The chemical problem at this site is to satisfy exposed β-strand backbone, which needs hydrogen-bond partners, while covering a hydrophobic patch bordered by charged side chains. The target is the ribosome hibernation promoting factor of an Aerophobetes bacterium, possibly just one domain of it. All the structures and binding outcomes here come from computation, and none from experiment.

Target sequence: MMKIEVSGIHVPIQEEVDKHIRKKVEKLTKYLDRIVSAKVILKMQRETYITEINVLGNRTSIHGEGTSEDLHVSIDRAVDKVRRQVRKVKEKLKSHKHRARLAEERMSFKDESLPGARSEVIHITRQIAKPMNLDEATMQLDLSRDKFLVFVNAATEQVNVIYKMTSGGYGLIEPQL

Starting minibinder, 78 residues: SEEEPPPFPLSEEDMRVFEELEKNGAEDTPEVRERIMYMAAKVVAALGPVVISADTDDPKEMLRLLRMLMEEWKELNQ

Modelled complex:
Amino acid sequence: MMKIEVSGIHVPIQEEVDKHIRKKVEKLTKYLDRIVSAKVILKMQRETYITEINVLGNRTSIHGEGTSEDLHVSIDRAVDKVRRQVRKVKEKLKSHKHRARLAEERMSFKDESLPGARSEVIHITRQIAKPMNLDEATMQLDLSRDKFLVFVNAATEQVNVIYKMTSGGYGLIEPQL
Amino acid sequence: SEEEPPPFPLSEEDMRVFEELEKNGAEDTPEVRERIMYMAAKVVAALGPVVISADTDDPKEMLRLLRMLMEEWKELNQ
Repeated sequence: MMKIEVSGIHVPIQEEVDKHIRKKVEKLTKYLDRIVSAKVILKMQRETYITEINVLGNRTSIHGEGTSEDLHVSIDRAVDKVRRQVRKVKEKLKSHKHRARLAEERMSFKDESLPGARSEVIHITRQIAKPMNLDEATMQLDLSRDKFLVFVNAATEQVNVIYKMTSGGYGLIEPQL
Repeated sequence: SEEEPPPFPLSEEDMRVFEELEKNGAEDTPEVRERIMYMAAKVVAALGPVVISADTDDPKEMLRLLRMLMEEWKELNQ
């Protein structure tokens, strides 16, 4: 069950507004598996309403913001932005699962670079990302025969590569994105 | 167009390096391996929430993986 928290800063939250927000946010579960929580903040600044929506799912964090002189319009705009982002994440996840299976099959296929040579097969593991700290990434690399791992670093939320050095030990690459 | 496509994840310099390594052969040095892994990480970051690992550190095989990742990005974003 998704936890929804609605709060206001200088904006009273009437029952009808609360029900409206909760209904719209609950519909987002149609697009993302395992939405854990949603936090909605209604604010007023200089006669403008600002609605902020933060949605946390398993491995996803989505933020949307809507502004308007009309509270209901600000809410609708924020929901629409979050819905669009949620749909994009879902479509990318579906494509990655399909392509990951195809990629494993393609990369596991025989290497035909040399006539008469035995085929060399590159084994590639591809999974939906779970952020990992460095200790977890190192352990995963150690428990496999893999030489490198491209992962999302839980501490920085950036993609890193950890790899086995020929001299022993590990190297870490933190690309600037 | 309804929405701007995301930018290609590799810079012009990255692409020149990639093309040079493909054409002239990748020397098996720590610097070359790290450069390829750097480019691969940029492409994976653009592909979304995916973890990738491989049982090779051979630069030629890593370049083939990198090309596969680039092609996948293009299929998703064309």

The binder's strand, Pro49 to Ala54, slots between two target strands, pairing with Thr125 to Ala129 on one side and Lys147 to Val150 on the other. Its second helix covers the target's Phe148, Val150, Tyr163, Ile173 and Pro175, while its third lies against Ile122 and Ile124. This design is the first baseline, and each variant is built on and compared with the current baseline.

The first substitution, V50E, is predicted to improve binding. Val50, on the binder's strand, merely rests against the target's Arg126, whereas glutamate forms a salt bridge with it. Pairing that charge is the likely benefit, and Glu50 enters the baseline.

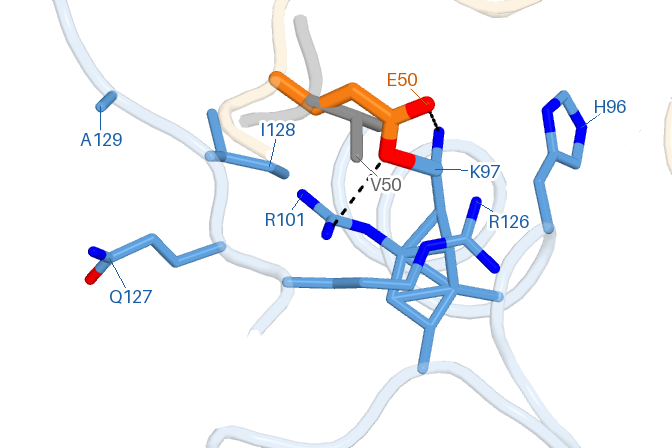
V50E near the target's Arg126 and Gln127, with the old side chain gray, the new one orange and target residues blue. Each close-up shows one of several predicted models, with close polar atoms joined by dashes; the description keeps to bonds found in a majority of the models.

Next door, V51Q is also predicted to improve binding. Valine touches the target's Ala129, Met132 and Leu149. Glutamine keeps the backbone hydrogen bond to Gln127 but lies along that residue and Phe151, and the binder repositions. A longer, polar side chain may suit this partly polar spot, though the contacts alone don't explain the gain. Gln51 is carried forward.

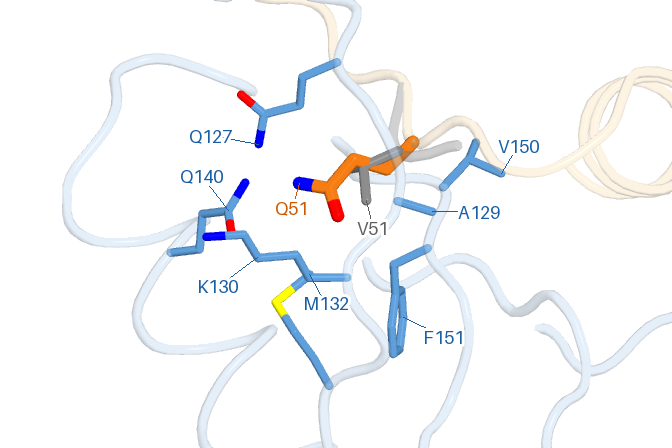
V51Q beside the target's Gln127, Met132 and Phe151.

P6E leaves predicted binding essentially unchanged. Pro6, in the binder's N-terminal loop, has no lasting contact, while glutamate hydrogen-bonds to the target's Gln85 and forms a salt bridge with Lys88. Exposed polar pairs may barely repay the cost of shedding water. The baseline stays as it is.

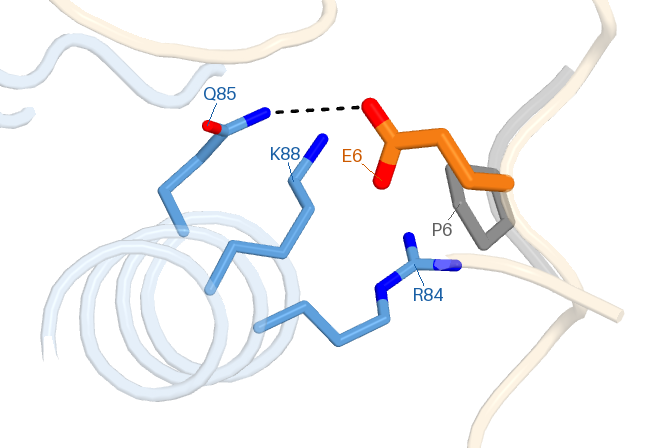
P6E with the target's Gln85 and Lys88.

Y38I is predicted to impair binding severely. On the second helix, the tyrosine ring covers the target's Ile173 and Pro175. Isoleucine meets Tyr163 instead and the binder moves, separating its Glu34 from Tyr163 and its Met37 from the target's Val161. A shorter, branched side chain apparently cannot replace the broad ring, and it is dropped.

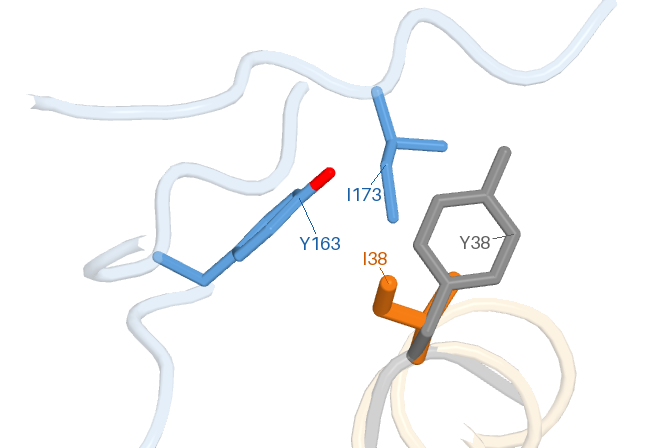
Y38I near the target's Tyr163 and Ile173.

Together, K23R, I52R, K60Y and L69A are predicted to impair binding. Arg52 keeps isoleucine's backbone bond to the target's Val150 but puts a positive charge beside Arg126, and the binder's Pro49 loses its backbone pairing with Ala129. On the third helix, Tyr60 newly reaches the target's Arg118 and Glu120, while Ala69 gives up a faint contact with Arg126. Position 23 stays off the interface. Repulsion is a plausible cause, but it isn't isolated, and none of these is kept.

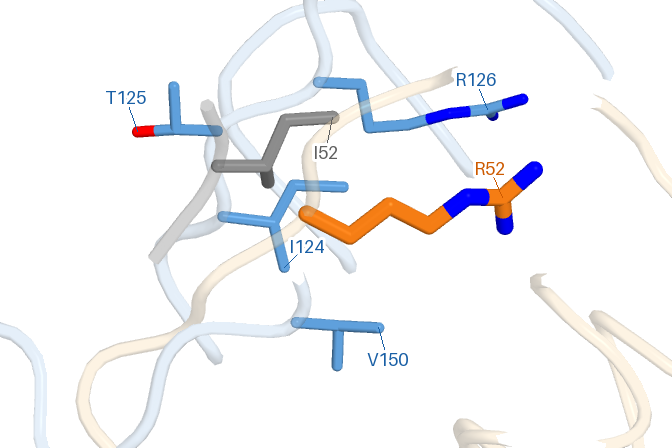
I52R among the target's Ile124, Arg126 and Val150.

With E34H, predicted binding holds about level. Histidine, on the second helix, stays against the target's Ile173 but loses glutamate's hydrogen bond to Tyr163, while the binder's Tyr38 gains one to the backbone of Gln176. The lost bond seems either dispensable or compensated. The baseline retains Glu34.

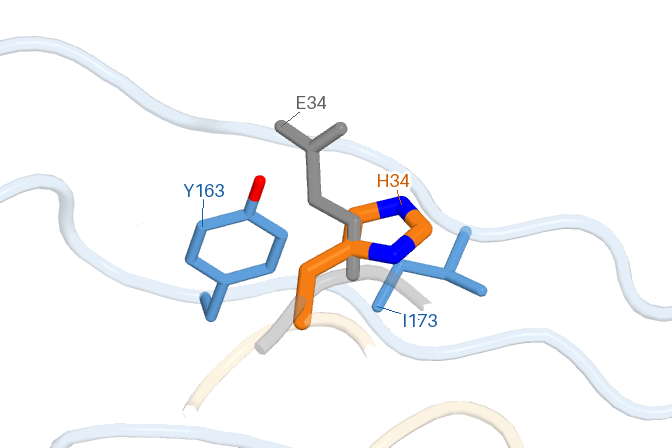
E34H beside the target's Tyr163 and Ile173.

The variant combining N24Q, A54N, D57S and E71F is predicted to impair binding drastically. No reliable placement of the binder emerges, so there are no new contacts to read. In the baseline, Ala54 pairs with the backbone of the target's Lys147 and Phe148, Asp57 leans on Lys147, and the binder's Asn24 and Glu71 make no lasting contact. That casts suspicion on positions 54 and 57 without distinguishing them, and the set is discarded.

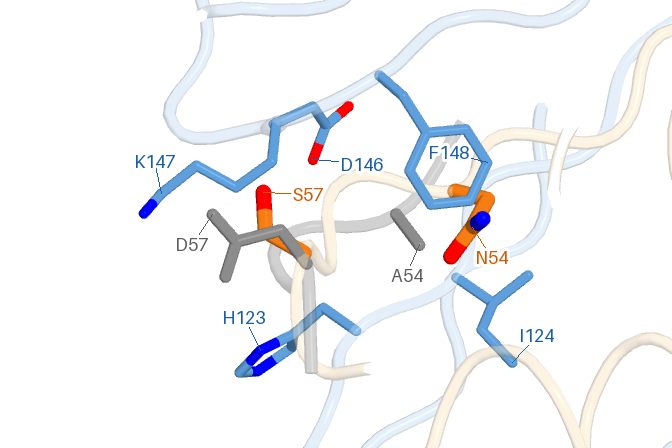
A54N and D57S, overlaid on the baseline complex near the target's Lys147 and Phe148.

A54N alone is predicted to impair binding drastically too, again leaving the binder's position uncertain. Alanine's methyl sits against the target's Phe148 at the end of the paired strand, where a larger, polar amide probably cannot fit. This substitution is enough to account for the previous result, although it doesn't clear the others. Ala54 stays.

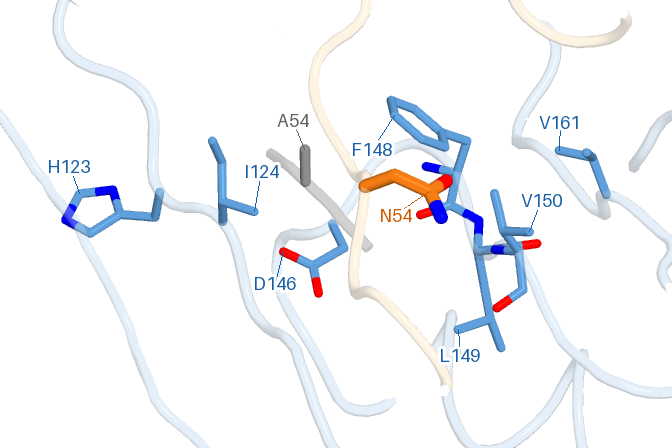
A54N, overlaid on the baseline complex near the target's Ile124 and Phe148.

Making R33L, I52L, L65E and E71D at once is predicted to impair binding heavily. Leu52 adds contacts with the target's Ile124, Phe148 and Val150 as the binder resettles. On the third helix, however, Glu65 loses leucine's contact with Phe148 and brings a carboxylate against Ile124. Leu33 and Asp71 make no lasting contact. Charge in a hydrophobic spot may be the trouble, though the effects can't be separated. The baseline stands.

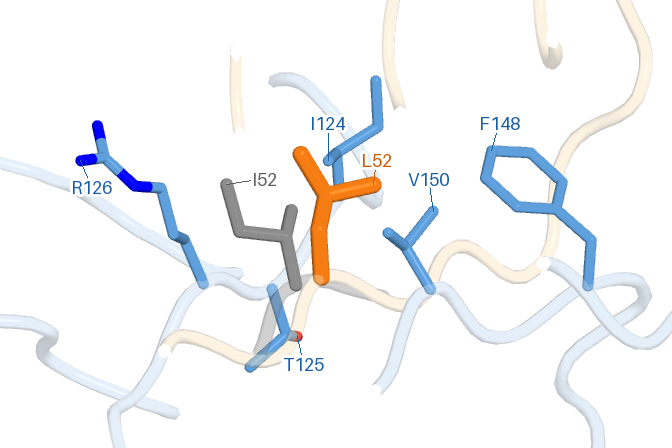
I52L among the target's Ile124, Arg126, Phe148 and Val150.

P5E, P7E, Q51I and R64K are jointly predicted to impair binding. The new loop glutamates find no partner, and Lys64 on the third helix touches the target's Phe109, where arginine only grazed Glu120 and Ile122. Ile51 leaves the target's Phe151 for valine's old neighbors, Ala129, Met132 and Leu149, and the binder's Ala54 loses its backbone bond to Phe148. This fits a preference for glutamine at 51 without proving it, and the variant is set aside.

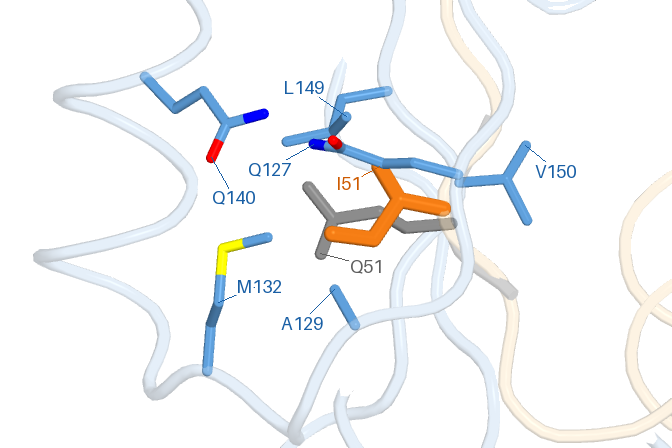
Q51I beside the target's Gln127, Ala129, Met132 and Leu149.

For V44S, L47I, D58A and L65Y together, the change is predicted to impair binding sharply. Ser44, on the second helix, hardly reaches the target's Val150, which valine covered. Tyr65 keeps Ile124 but trades Phe148 for Met107. Ile47 and Ala58 have no lasting partners. The binder moves, and its Ala54 again loses the backbone bond to Phe148. Poorer hydrophobic fit is a reasonable inference for the group, which is not kept.

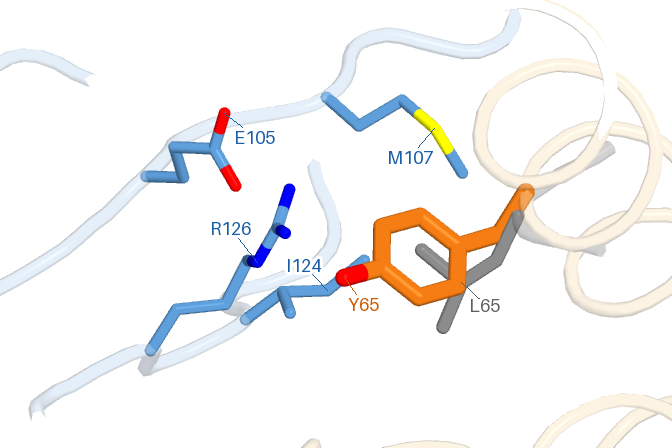
L65Y near the target's Met107 and Ile124.

E22I, L47P, D58R and E61F in combination are predicted to impair binding greatly, with no dependable docked structure. Of the original residues, only Glu61 makes a firm contact, with the target's Ile122, and Leu47 just brushes Arg126. Proline might distort the end of the second helix, but the contacts cannot identify a cause. The baseline is unchanged.

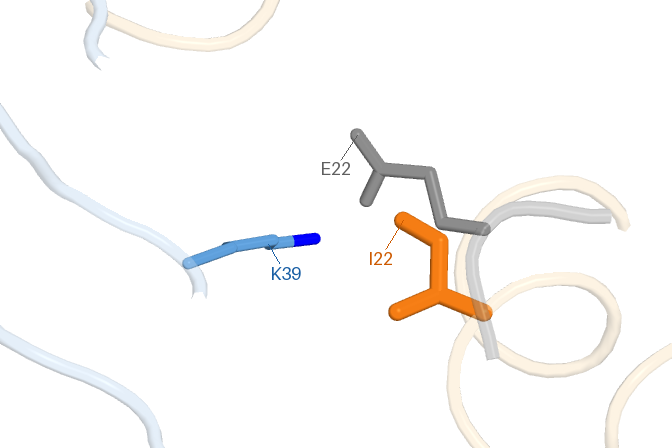
E22I, overlaid on the baseline complex with the target's Lys39.

The single substitution S53L is predicted to impair binding. Leucine preserves the strand's backbone bond to the target's Thr125 and still touches Asp146 and Leu149, but serine's hydrogen bond to Asp146 disappears and the binder shifts. Replacing a carboxylate's small polar partner with hydrophobic bulk probably explains the cost, so Ser53 remains.

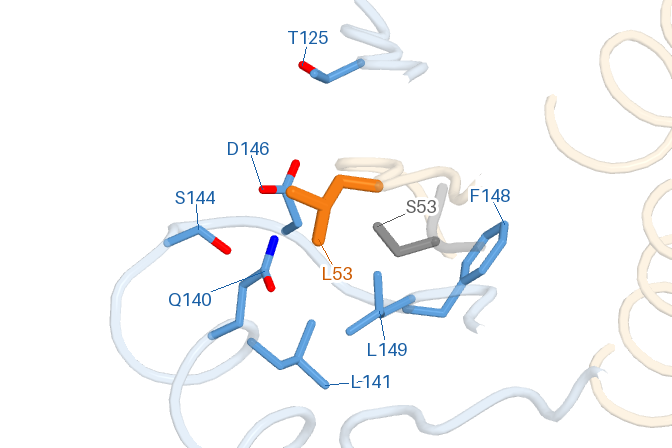
S53L beside the target's Thr125, Asp146 and Leu149.

A variant with A26P, D28N, A45N and Q51V is predicted to impair binding. Loop positions 26 and 28 stay clear of the target. Asn45, on the second helix, adds the target's Leu177 to alanine's contact with Val159. Val51 returns to Ala129, Met132 and Leu149, losing side-chain contact with Gln127 as the binder moves. Undoing the earlier gain at 51 is the likeliest explanation, and the set is dropped.

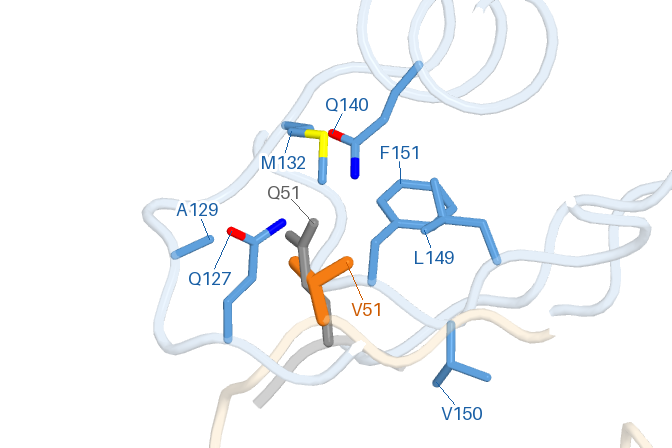
Q51V among the target's Gln127, Met132, Leu149 and Phe151.

Combining P6E, M39L, A40L and A45N is predicted to improve binding. On the second helix, Leu40 reaches the target's Phe148, which alanine did not, Asn45 again touches Val159 and Leu177, and Leu39 makes no lasting contact. Glu6 now forms a salt bridge with the target's Arg87. As the binder adjusts, its Met62 meets Phe148 and its Leu65 leaves it. Since P6E alone was neutral, the helix substitutions may matter more, but none can be credited individually. All are carried forward.

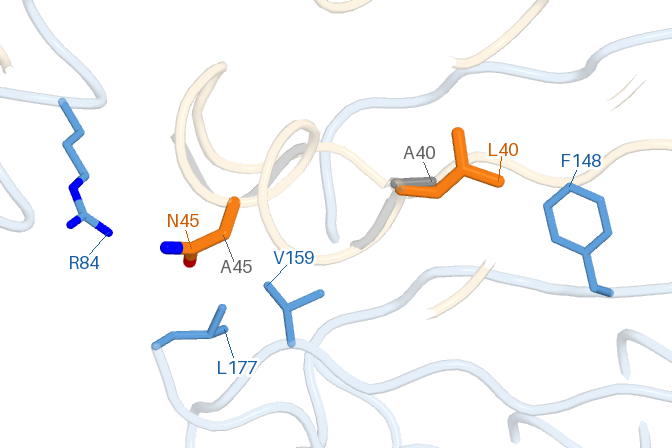
A45N and A40L near the target's Phe148, Val159 and Leu177.

The best design overall therefore carries P6E, M39L, A40L, A45N, V50E and V51Q. It has a confidently modelled interface and is predicted to bind far better than the start.

Final sequence: SEEEPEPFPLSEEDMRVFEELEKNGAEDTPEVRERIMYLLAKVVNALGPEQISADTDDPKEMLRLLRMLMEEWKELNQ

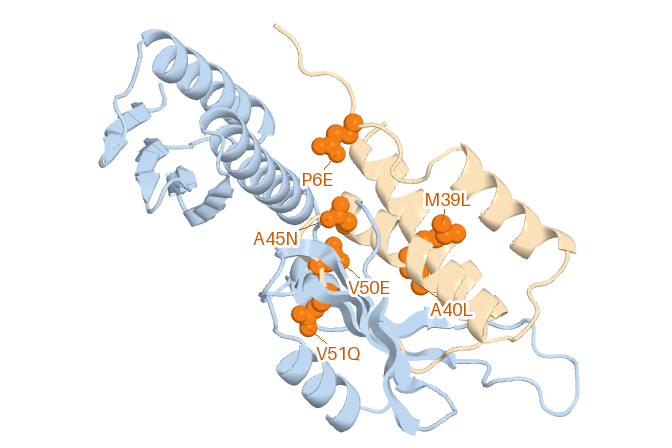
The final complex, with the target pale blue, the binder pale orange and side chains that differ from the start as orange spheres.

For this target, the predictions favor a binder strand paired along both edges, with glutamate at 50 facing the target's Arg126, glutamine at 51 beside Gln127, a small hydrogen-bond donor at 53 for Asp146, and alanine at 54 against Phe148. On the second helix, they favor tyrosine at 38 over the target's Ile173 and Pro175. Grouped substitutions suggest, less firmly, aliphatic side chains at binder positions 40, 44, 52 and 65 around the target's Phe148, Val150 and Ile124. Polar contacts from positions 6 and 34 appear to matter little on their own. The changes to avoid are a larger polar residue at 54, hydrophobic bulk at 53 and loss of the ring at 38, and probably also positive charge at 52 or negative charge at 65.